The target is a DUF551 domain-containing protein.

Target sequence: MTNREKFAEKILDIACNGNWMAANKATLEPITCQELPCKDCLFYVLGKGCDRNEMKKWANSEYVEPPVDWSKVAVDTPILVRDSANLEWTKRYFAKYENGSVFTWSDGATSWSGEGCTTAWKLAKLPERSSNGEINRKQSGMD

Starting minibinder sequence: SVLSIPESEFDRLSADEVRELDVALARAWARGDDEAYRRALELIQAAVRNIDRIPLDLRPEALYHFSNSFRHEGLTAQADEAERLERRYAQ

This is the structural model for those sequences.
Amino acid sequence: MTNREKFAEKILDIACNGNWMAANKATLEPITCQELPCKDCLFYVLGKGCDRNEMKKWANSEYVEPPVDWSKVAVDTPILVRDSANLEWTKRYFAKYENGSVFTWSDGATSWSGEGCTTAWKLAKLPERSSNGEINRKQSGMD
Amino acid sequence: SVLSIPESEFDRLSADEVRELDVALARAWARGDDEAYRRALELIQAAVRNIDRIPLDLRPEALYHFSNSFRHEGLTAQADEAERLERRYAQ
Repeated sequence: MTNREKFAEKILDIACNGNWMAANKATLEPITCQELPCKDCLFYVLGKGCDRNEMKKWANSEYVEPPVDWSKVAVDTPILVRDSANLEWTKRYFAKYENGSVFTWSDGATSWSGEGCTTAWKLAKLPERSSNGEINRKQSGMD
Repeated sequence: SVLSIPESEFDRLSADEVRELDVALARAWARGDDEAYRRALELIQAAVRNIDRIPLDLRPEALYHFSNSFRHEGLTAQADEAERLERRYAQ
């Protein structure tokens, strides 16, 4: 499913209200250009301005589901973390989401076993689950 | 180590040892230690099956944490049973 297909009704609303279409970098959703600063627009190209070729690329690109909403993840959820895409995933337990950063309990602890020490991480994801809902415990190293 | 505790000795567990079963599961996950993880999960499952052998005052807190561990593992039926038991002993 492309973004054009996913957001067809919203795109039509923007156009029929006589507005220019933008897309929010954070939500990946279309929005009226007047409601979004250019620096936050997916179609803005530094040094070039608003680029309609970026709009076409986005519209024809596959729709990607939103990133994990870490503000809704329960404390002590097992997660995978790393500070760079070049590093192997490290297994930890989720502590909190603050200031745009995912925090885990330090050294493999949980809220029950730790002394409140947390570590911030640049990259995080939820572990894969099998069809019966069990966590894939072999999910370390590569993506 | 709590991973070596036989089921026959569950009635002598301290609060710290009951907590350490769940901690051992967490630690095994973080270290990628599949054998320790499986053993910790088996002991937690055994503790719930034998909850009447766990000291009465430890049951609500233990069952709360064990239920969360089961739910994280996608063991929904076992999580629901542990939660039901927690409610019974918390009265």

All structures and binding effects described here are computed predictions, not measurements.

The starting design has no reliable pose on the target, so binder Asp22, in helix 1, has no known partners. What does D22N do?

Prediction: The variant is expected to be a weaker binder. Swapping the acid for its neutral amide leaves the pose unsettled, so contacts offer no explanation.

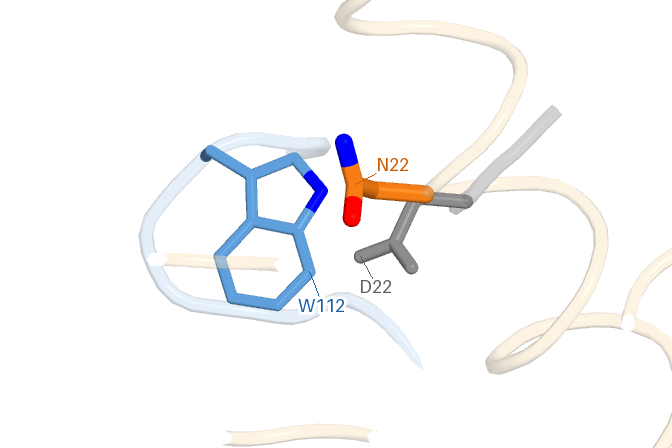
D22N near target Trp112, with the old side chain in gray, the new one in orange and target residues in blue. In every panel, a dashed line is a polar contact in that particular model; the discussion ignores those that don't recur across predictions.

Binder Val18, in the same helix, also has no assignable contacts. How does V18E/D22Q fare?

Prediction: This pair is expected to reduce affinity. Again no dependable pose emerges, and the starting sequence remains the working design.

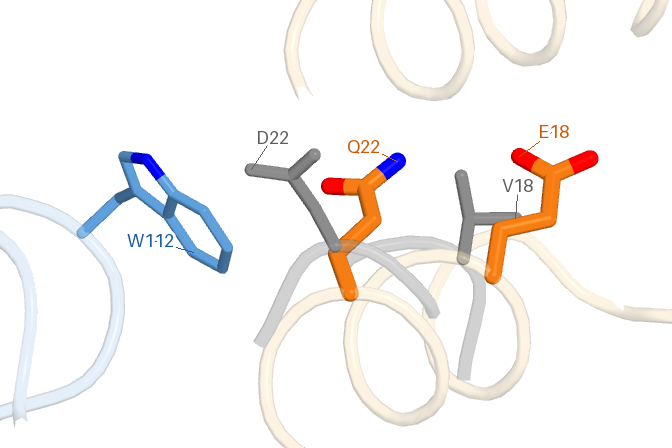
V18E/D22Q near target Trp112.

What about A30V/E73D, which enlarges a side chain in binder helix 1 and shortens one in helix 3, neither with known partners?

Prediction: The variant is expected to be a much stronger binder and becomes the working design. A defined pose appears, with Val30 against the target's Lys91 and Asp73 grazing its Gly133, Glu134 and Arg137. Added nonpolar surface and a shorter acid may both improve the fit, but their contributions cannot be separated.

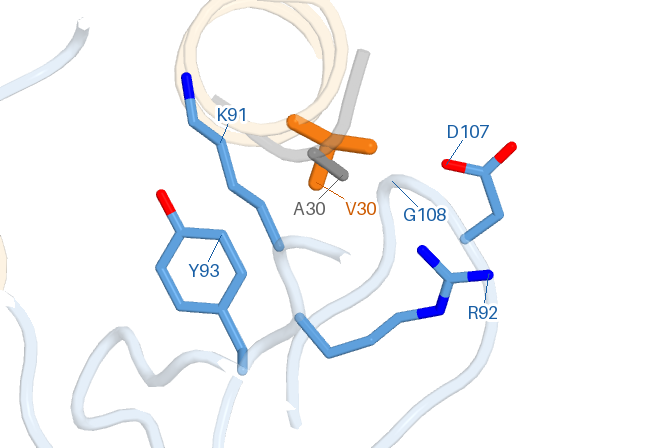
A30V with target Lys91, Arg92, Tyr93, Asp107 and Gly108.

Binder Trp29 now packs against the target's Pro78, Lys91, Tyr93, Ile135 and Arg137 and forms a backbone hydrogen bond to Lys91, which binder Val30 also touches. What follows from W29L/V30Q?

Prediction: Affinity is expected to fall sharply, and the pose becomes uncertain. Leucine probably cannot cover the surface that the broad indole ring does, though the polar Gln30 may share the blame.

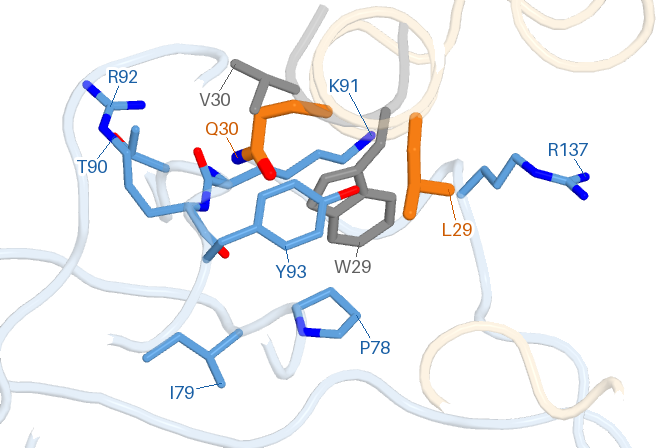
W29L/V30Q laid onto the earlier pose, with target Pro78, Lys91, Tyr93 and Arg137.

In the working design, Asp22 hydrogen-bonds to the target's Thr110 and rests against its Trp112. What is the effect of D22I?

Prediction: A much weaker binder is expected, with no reliable pose. Isoleucine's side chain cannot accept a hydrogen bond. Since the amides tried earlier also fared worse, the site may favor the short carboxylate specifically.

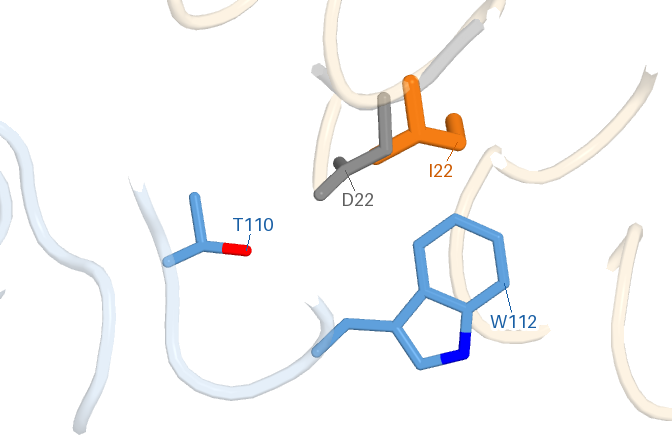
D22I with target Thr110 and Trp112.

Binder Arg31, in helix 1, makes no lasting contact with the target. Does R31H matter?

Prediction: Affinity is expected to stay about the same. His31 only brushes the target's Asp107, suggesting a peripheral position. The working design keeps arginine.

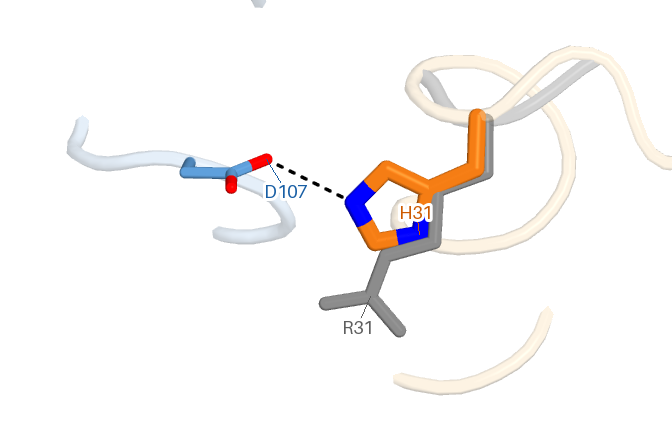
R31H with target Asp107.

Binder Tyr37, in helix 2, lies against the target's Arg137, while binder Gly74, in a loop, skims target Asn132 and Gly133. How does Y37F/G74Y compare?

Prediction: Together they are expected to reduce affinity greatly. Phe37 still meets Arg137, and Tyr74 reaches the target's Thr77, Pro78, Arg129 and Ile135. However, binder Asp22 and Glu61 lose their hydrogen bonds to target Thr110 and Trp112. The added ring may shift the binder, although the missing hydroxyl at 37 could also matter.

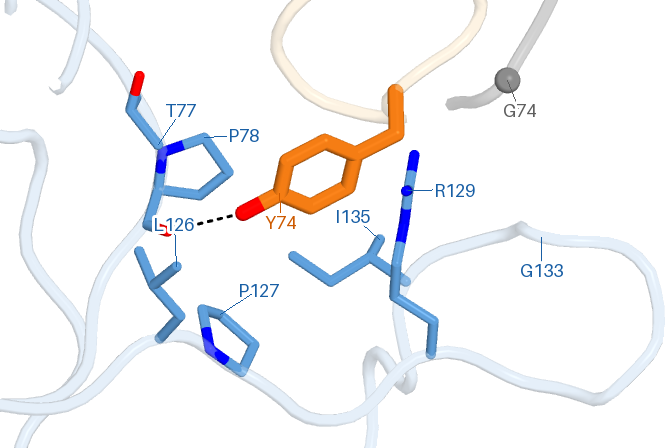
G74Y with target Thr77, Pro78, Arg129 and Ile135.

His72, in binder helix 3, packs on the target's Asp76, Thr77 and Pro78. It hydrogen-bonds to the Asp76 backbone and, through its own backbone, to target Arg129. What does H72N bring?

Prediction: This replacement is expected to enhance affinity, and it joins A30V/E73D in the working design. Asn72 keeps those hydrogen bonds and the Pro78 contact. Binder Trp29 gains packing on target Leu80, while Val30's packing and Trp29's backbone bond to target Lys91 are lost. The smaller amide may supply the same polar links while letting the binder settle better.

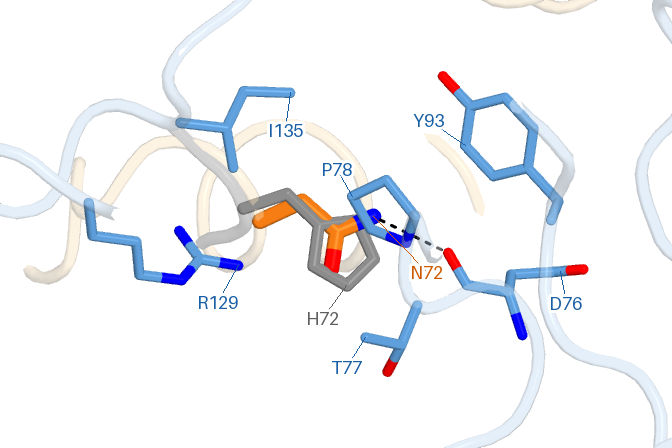
H72N with target Asp76, Thr77, Pro78 and Arg129.

Binder Glu61, in helix 3, both packs against and hydrogen-bonds to the target's Trp112, and binder Tyr37 still meets target Arg137. What happens with Y37Q/E61A?

Prediction: The variant is expected to be a far weaker binder. Gln37 stays against Arg137, but Ala61 hardly reaches Trp112, and binder Trp29 loses target Leu80 and Arg137. Removing a hydrogen-bond acceptor and an aromatic ring probably loosens both areas.

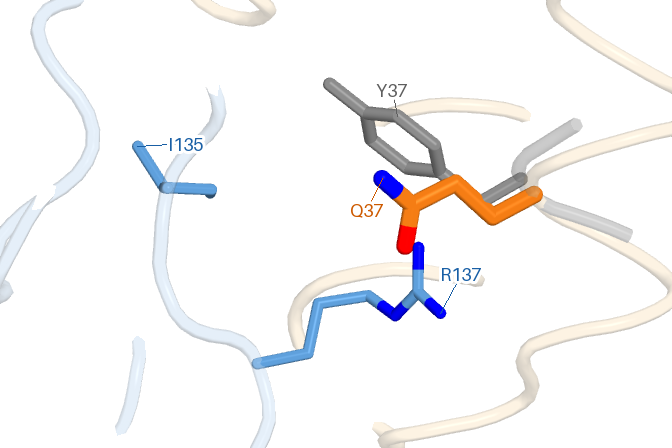
Y37Q with target Ile135 and Arg137.

Gly32, in a binder loop, lightly touches the target's Lys91 and Arg137. What if it changes along with Trp112's partner Glu61, in G32Q/E61D?

Prediction: Lower affinity is expected. Gln32 packs on Lys91 and hydrogen-bonds to target Ser140, but Asp61 loses the bond to Trp112, and binder His65 leaves target Ser111. Aspartate keeps the charge yet seems too short, though losing the flexible glycine may also cost something.

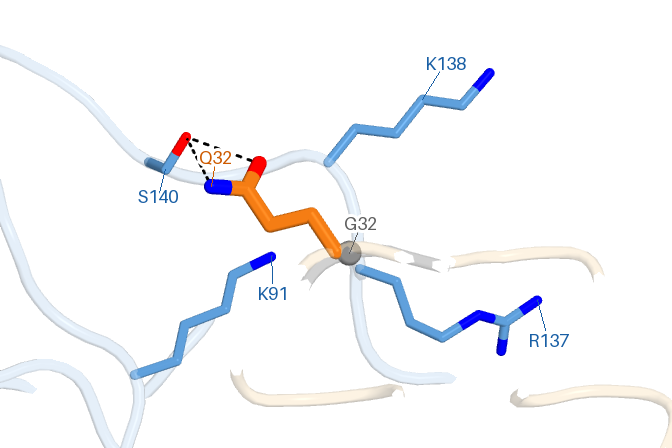
G32Q with target Lys91, Arg137, Lys138 and Ser140.

Binder Asp73 sits loosely beside the target loop that includes Arg129, Gly133, Ile135 and Arg137. How does D73H fare?

Prediction: Histidine here is expected to reduce affinity. It hydrogen-bonds to the target's Tyr93, and binder Trp29 and Val30 regain their links to target Lys91. Meanwhile, binder Asp22 loses target Thr110, Ala26 loses target Gly108, and Trp29 loses target Leu80. The larger residue appears to reseat helix 1.

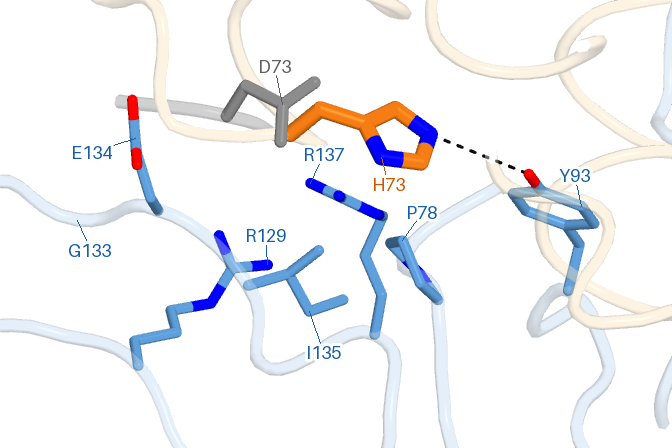
D73H with target Tyr93, Arg129, Ile135 and Arg137.

And what does D73Q do in place of the same lightly touching aspartate?

Prediction: This variant is expected to be a much weaker binder. Gln73 forms a backbone-to-backbone hydrogen bond with target Ile135, but binder Asp22 again loses target Thr110, and Ala26 and Arg27 leave target Gly108. A short acid may best suit this spot near the target's arginines.

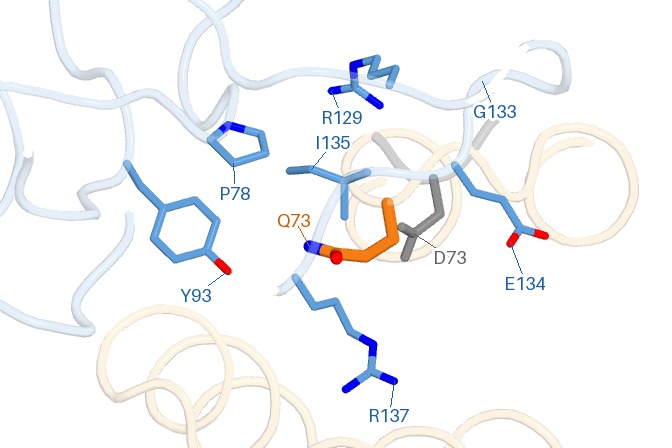
D73Q with target Arg129, Glu134, Ile135 and Arg137.

Binder Val30 now only grazes the target's Lys91, Arg92, Asp107 and Gly108, while Phe66, in binder helix 3, packs on target Trp112. What comes of V30A/F66W?

Prediction: A large drop in affinity is expected. Ala30 remains in light contact, and Trp66, despite its size, scarcely meets Trp112. Binder Asn72 gains hydrogen bonds, but binder Asp34 loses its salt bridge to target Arg137. The bigger ring may fit poorly, and undoing A30V may contribute.

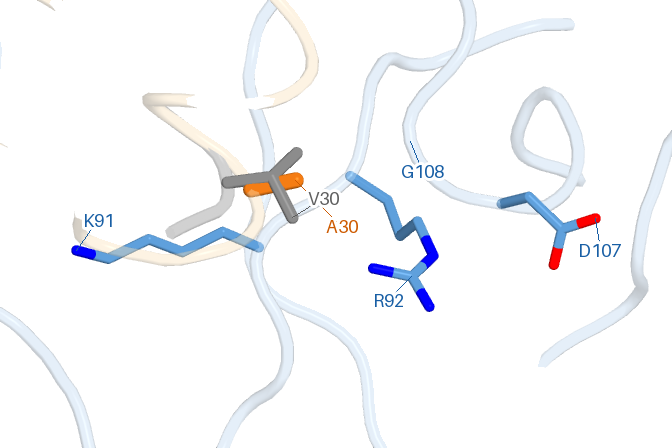
V30A with target Lys91, Arg92, Asp107 and Gly108.

What if the binder's Phe66, lying against target Trp112, changes alone, as F66Q?

Prediction: The replacement is expected to reduce affinity severely, leaving no trustworthy pose. A flexible polar amide is probably a poor substitute for a phenyl ring beside the target's indole.

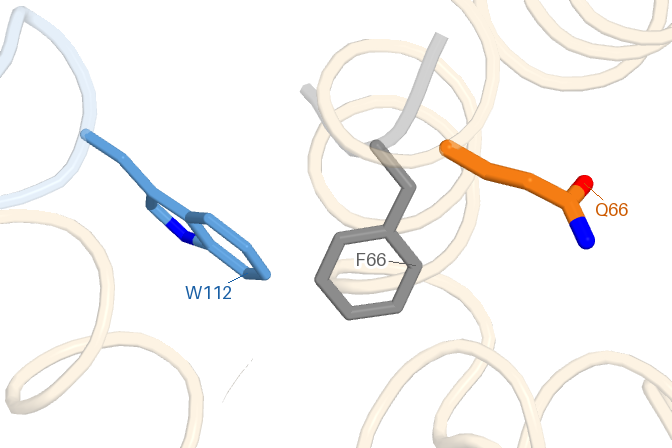
F66Q laid onto the earlier pose, with target Trp112.

How does F66L, which puts an aliphatic side chain in place of that same ring, compare with the working design?

Prediction: A weaker binder is expected, though the loss is smaller than with glutamine. Leu66 makes only glancing contact with target Trp112, and binder Ala26 leaves target Gly108. Hydrophobicity seems to help, but phenylalanine's size and shape apparently fit best.

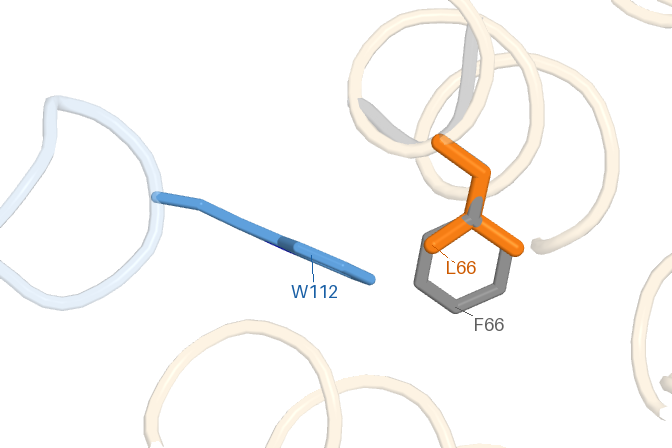
F66L with target Trp112.

In binder helix 1, Arg27 packs against the target's Gly108, and Arg31 has no steady partner. What is the effect of R27D/R31Y?

Prediction: The pair is expected to make a much weaker binder. Asp27 hardly touches Gly108, Tyr31 finds no lasting contact, and binder Asp22 and Ala26 lose target Thr110 and Gly108. Because position 31 tolerated histidine, R27D is the likelier cause, perhaps by placing a short acid near the target's Asp107.

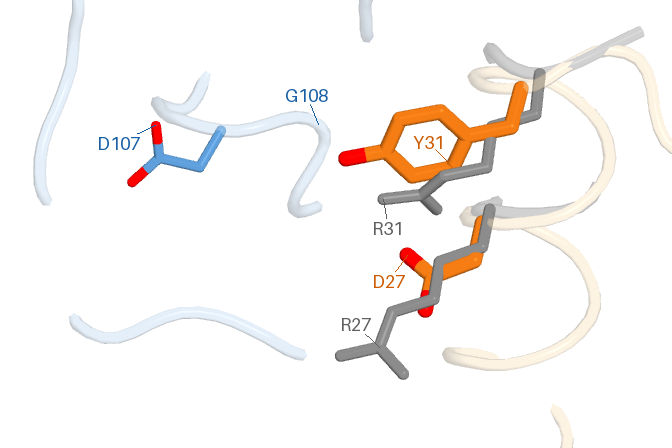
R27D/R31Y with target Asp107 and Gly108.

Binder Asn72 touches the target's Pro78 and hydrogen-bonds with its Asp76 and Arg129. What does N72Y do?

Prediction: Tyrosine is expected to reduce affinity greatly. It packs on target Thr77, Pro78 and Arg137 and forms a backbone bond with Arg137, but gives up asparagine's hydrogen bonds. Binder Asp34's salt bridge and Asp22's hydrogen bond also disappear. Together with the histidine result, this suggests that the site prefers a compact polar group.

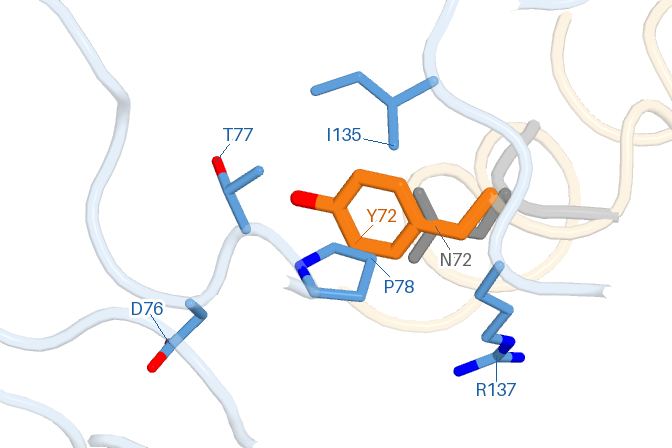
N72Y with the old binder laid onto the new pose, showing target Asp76, Thr77, Pro78 and Arg137.

Ala62, in binder helix 3, just brushes the target's Trp112, while binder Arg31 remains unpartnered. How does R31Q/A62R fare?

Prediction: The variant is expected to be a weaker binder. Neither new side chain holds a target contact. Binder Val23 picks up Trp112 as Arg19 loses it, and Asp22's bond to target Thr110 breaks. A long, charged residue at 62 may disturb the packing around Trp112, though this replacement is not tested alone.

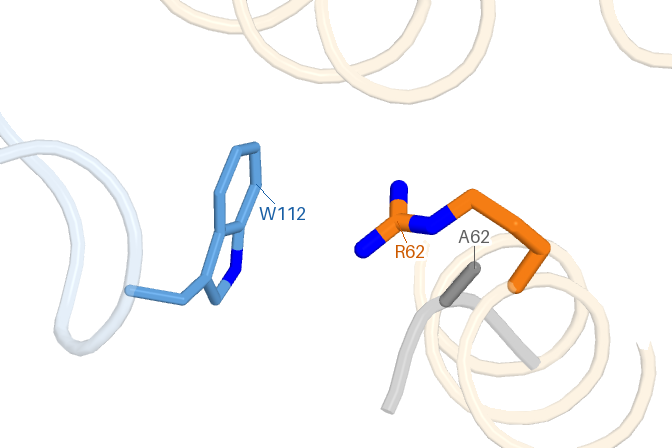
A62R with target Trp112.

The best design overall carries A30V/H72N/E73D. It has a confidently modelled interface and is expected to be a much stronger binder than the starting design.

Final sequence: SVLSIPESEFDRLSADEVRELDVALARAWVRGDDEAYRRALELIQAAVRNIDRIPLDLRPEALYHFSNSFRNDGLTAQADEAERLERRYAQ

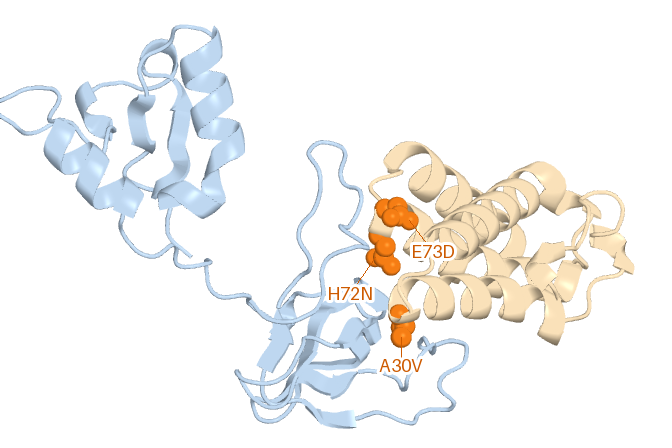
The final complex, with the target in pale blue, the binder in pale orange and the side chains changed from the start as orange spheres.

The predictions favor a binder that holds two areas of this target together. Around the target's Trp112, they favor phenylalanine at binder position 66, a full-length glutamate at 61 and aspartate at 22 to bond with target Thr110. Binder Arg19 and His65 add packing there, while Ala26 and Arg27 rest on target Gly108.

On the target's strands, they favor tryptophan at 29, spanning target Pro78, Leu80, Lys91 and Tyr93, with binder Asp34 and Tyr37 engaging target Arg137 nearby. Short polar side chains suit the end of helix 3: asparagine at 72 to bond with the target's Asp76 backbone, and aspartate at 73. Valine at 30 belongs to the favored combination, though its own share is unresolved.

The predictions disfavor bulky replacements at 72 and 73, probably also at 62 and 74, as well as removing the acid at 22, shortening Glu61 or replacing the rings at 29 and 66. New contacts tend to bring no predicted benefit when they come at the cost of the links to the target's Gly108, Thr110 and Trp112.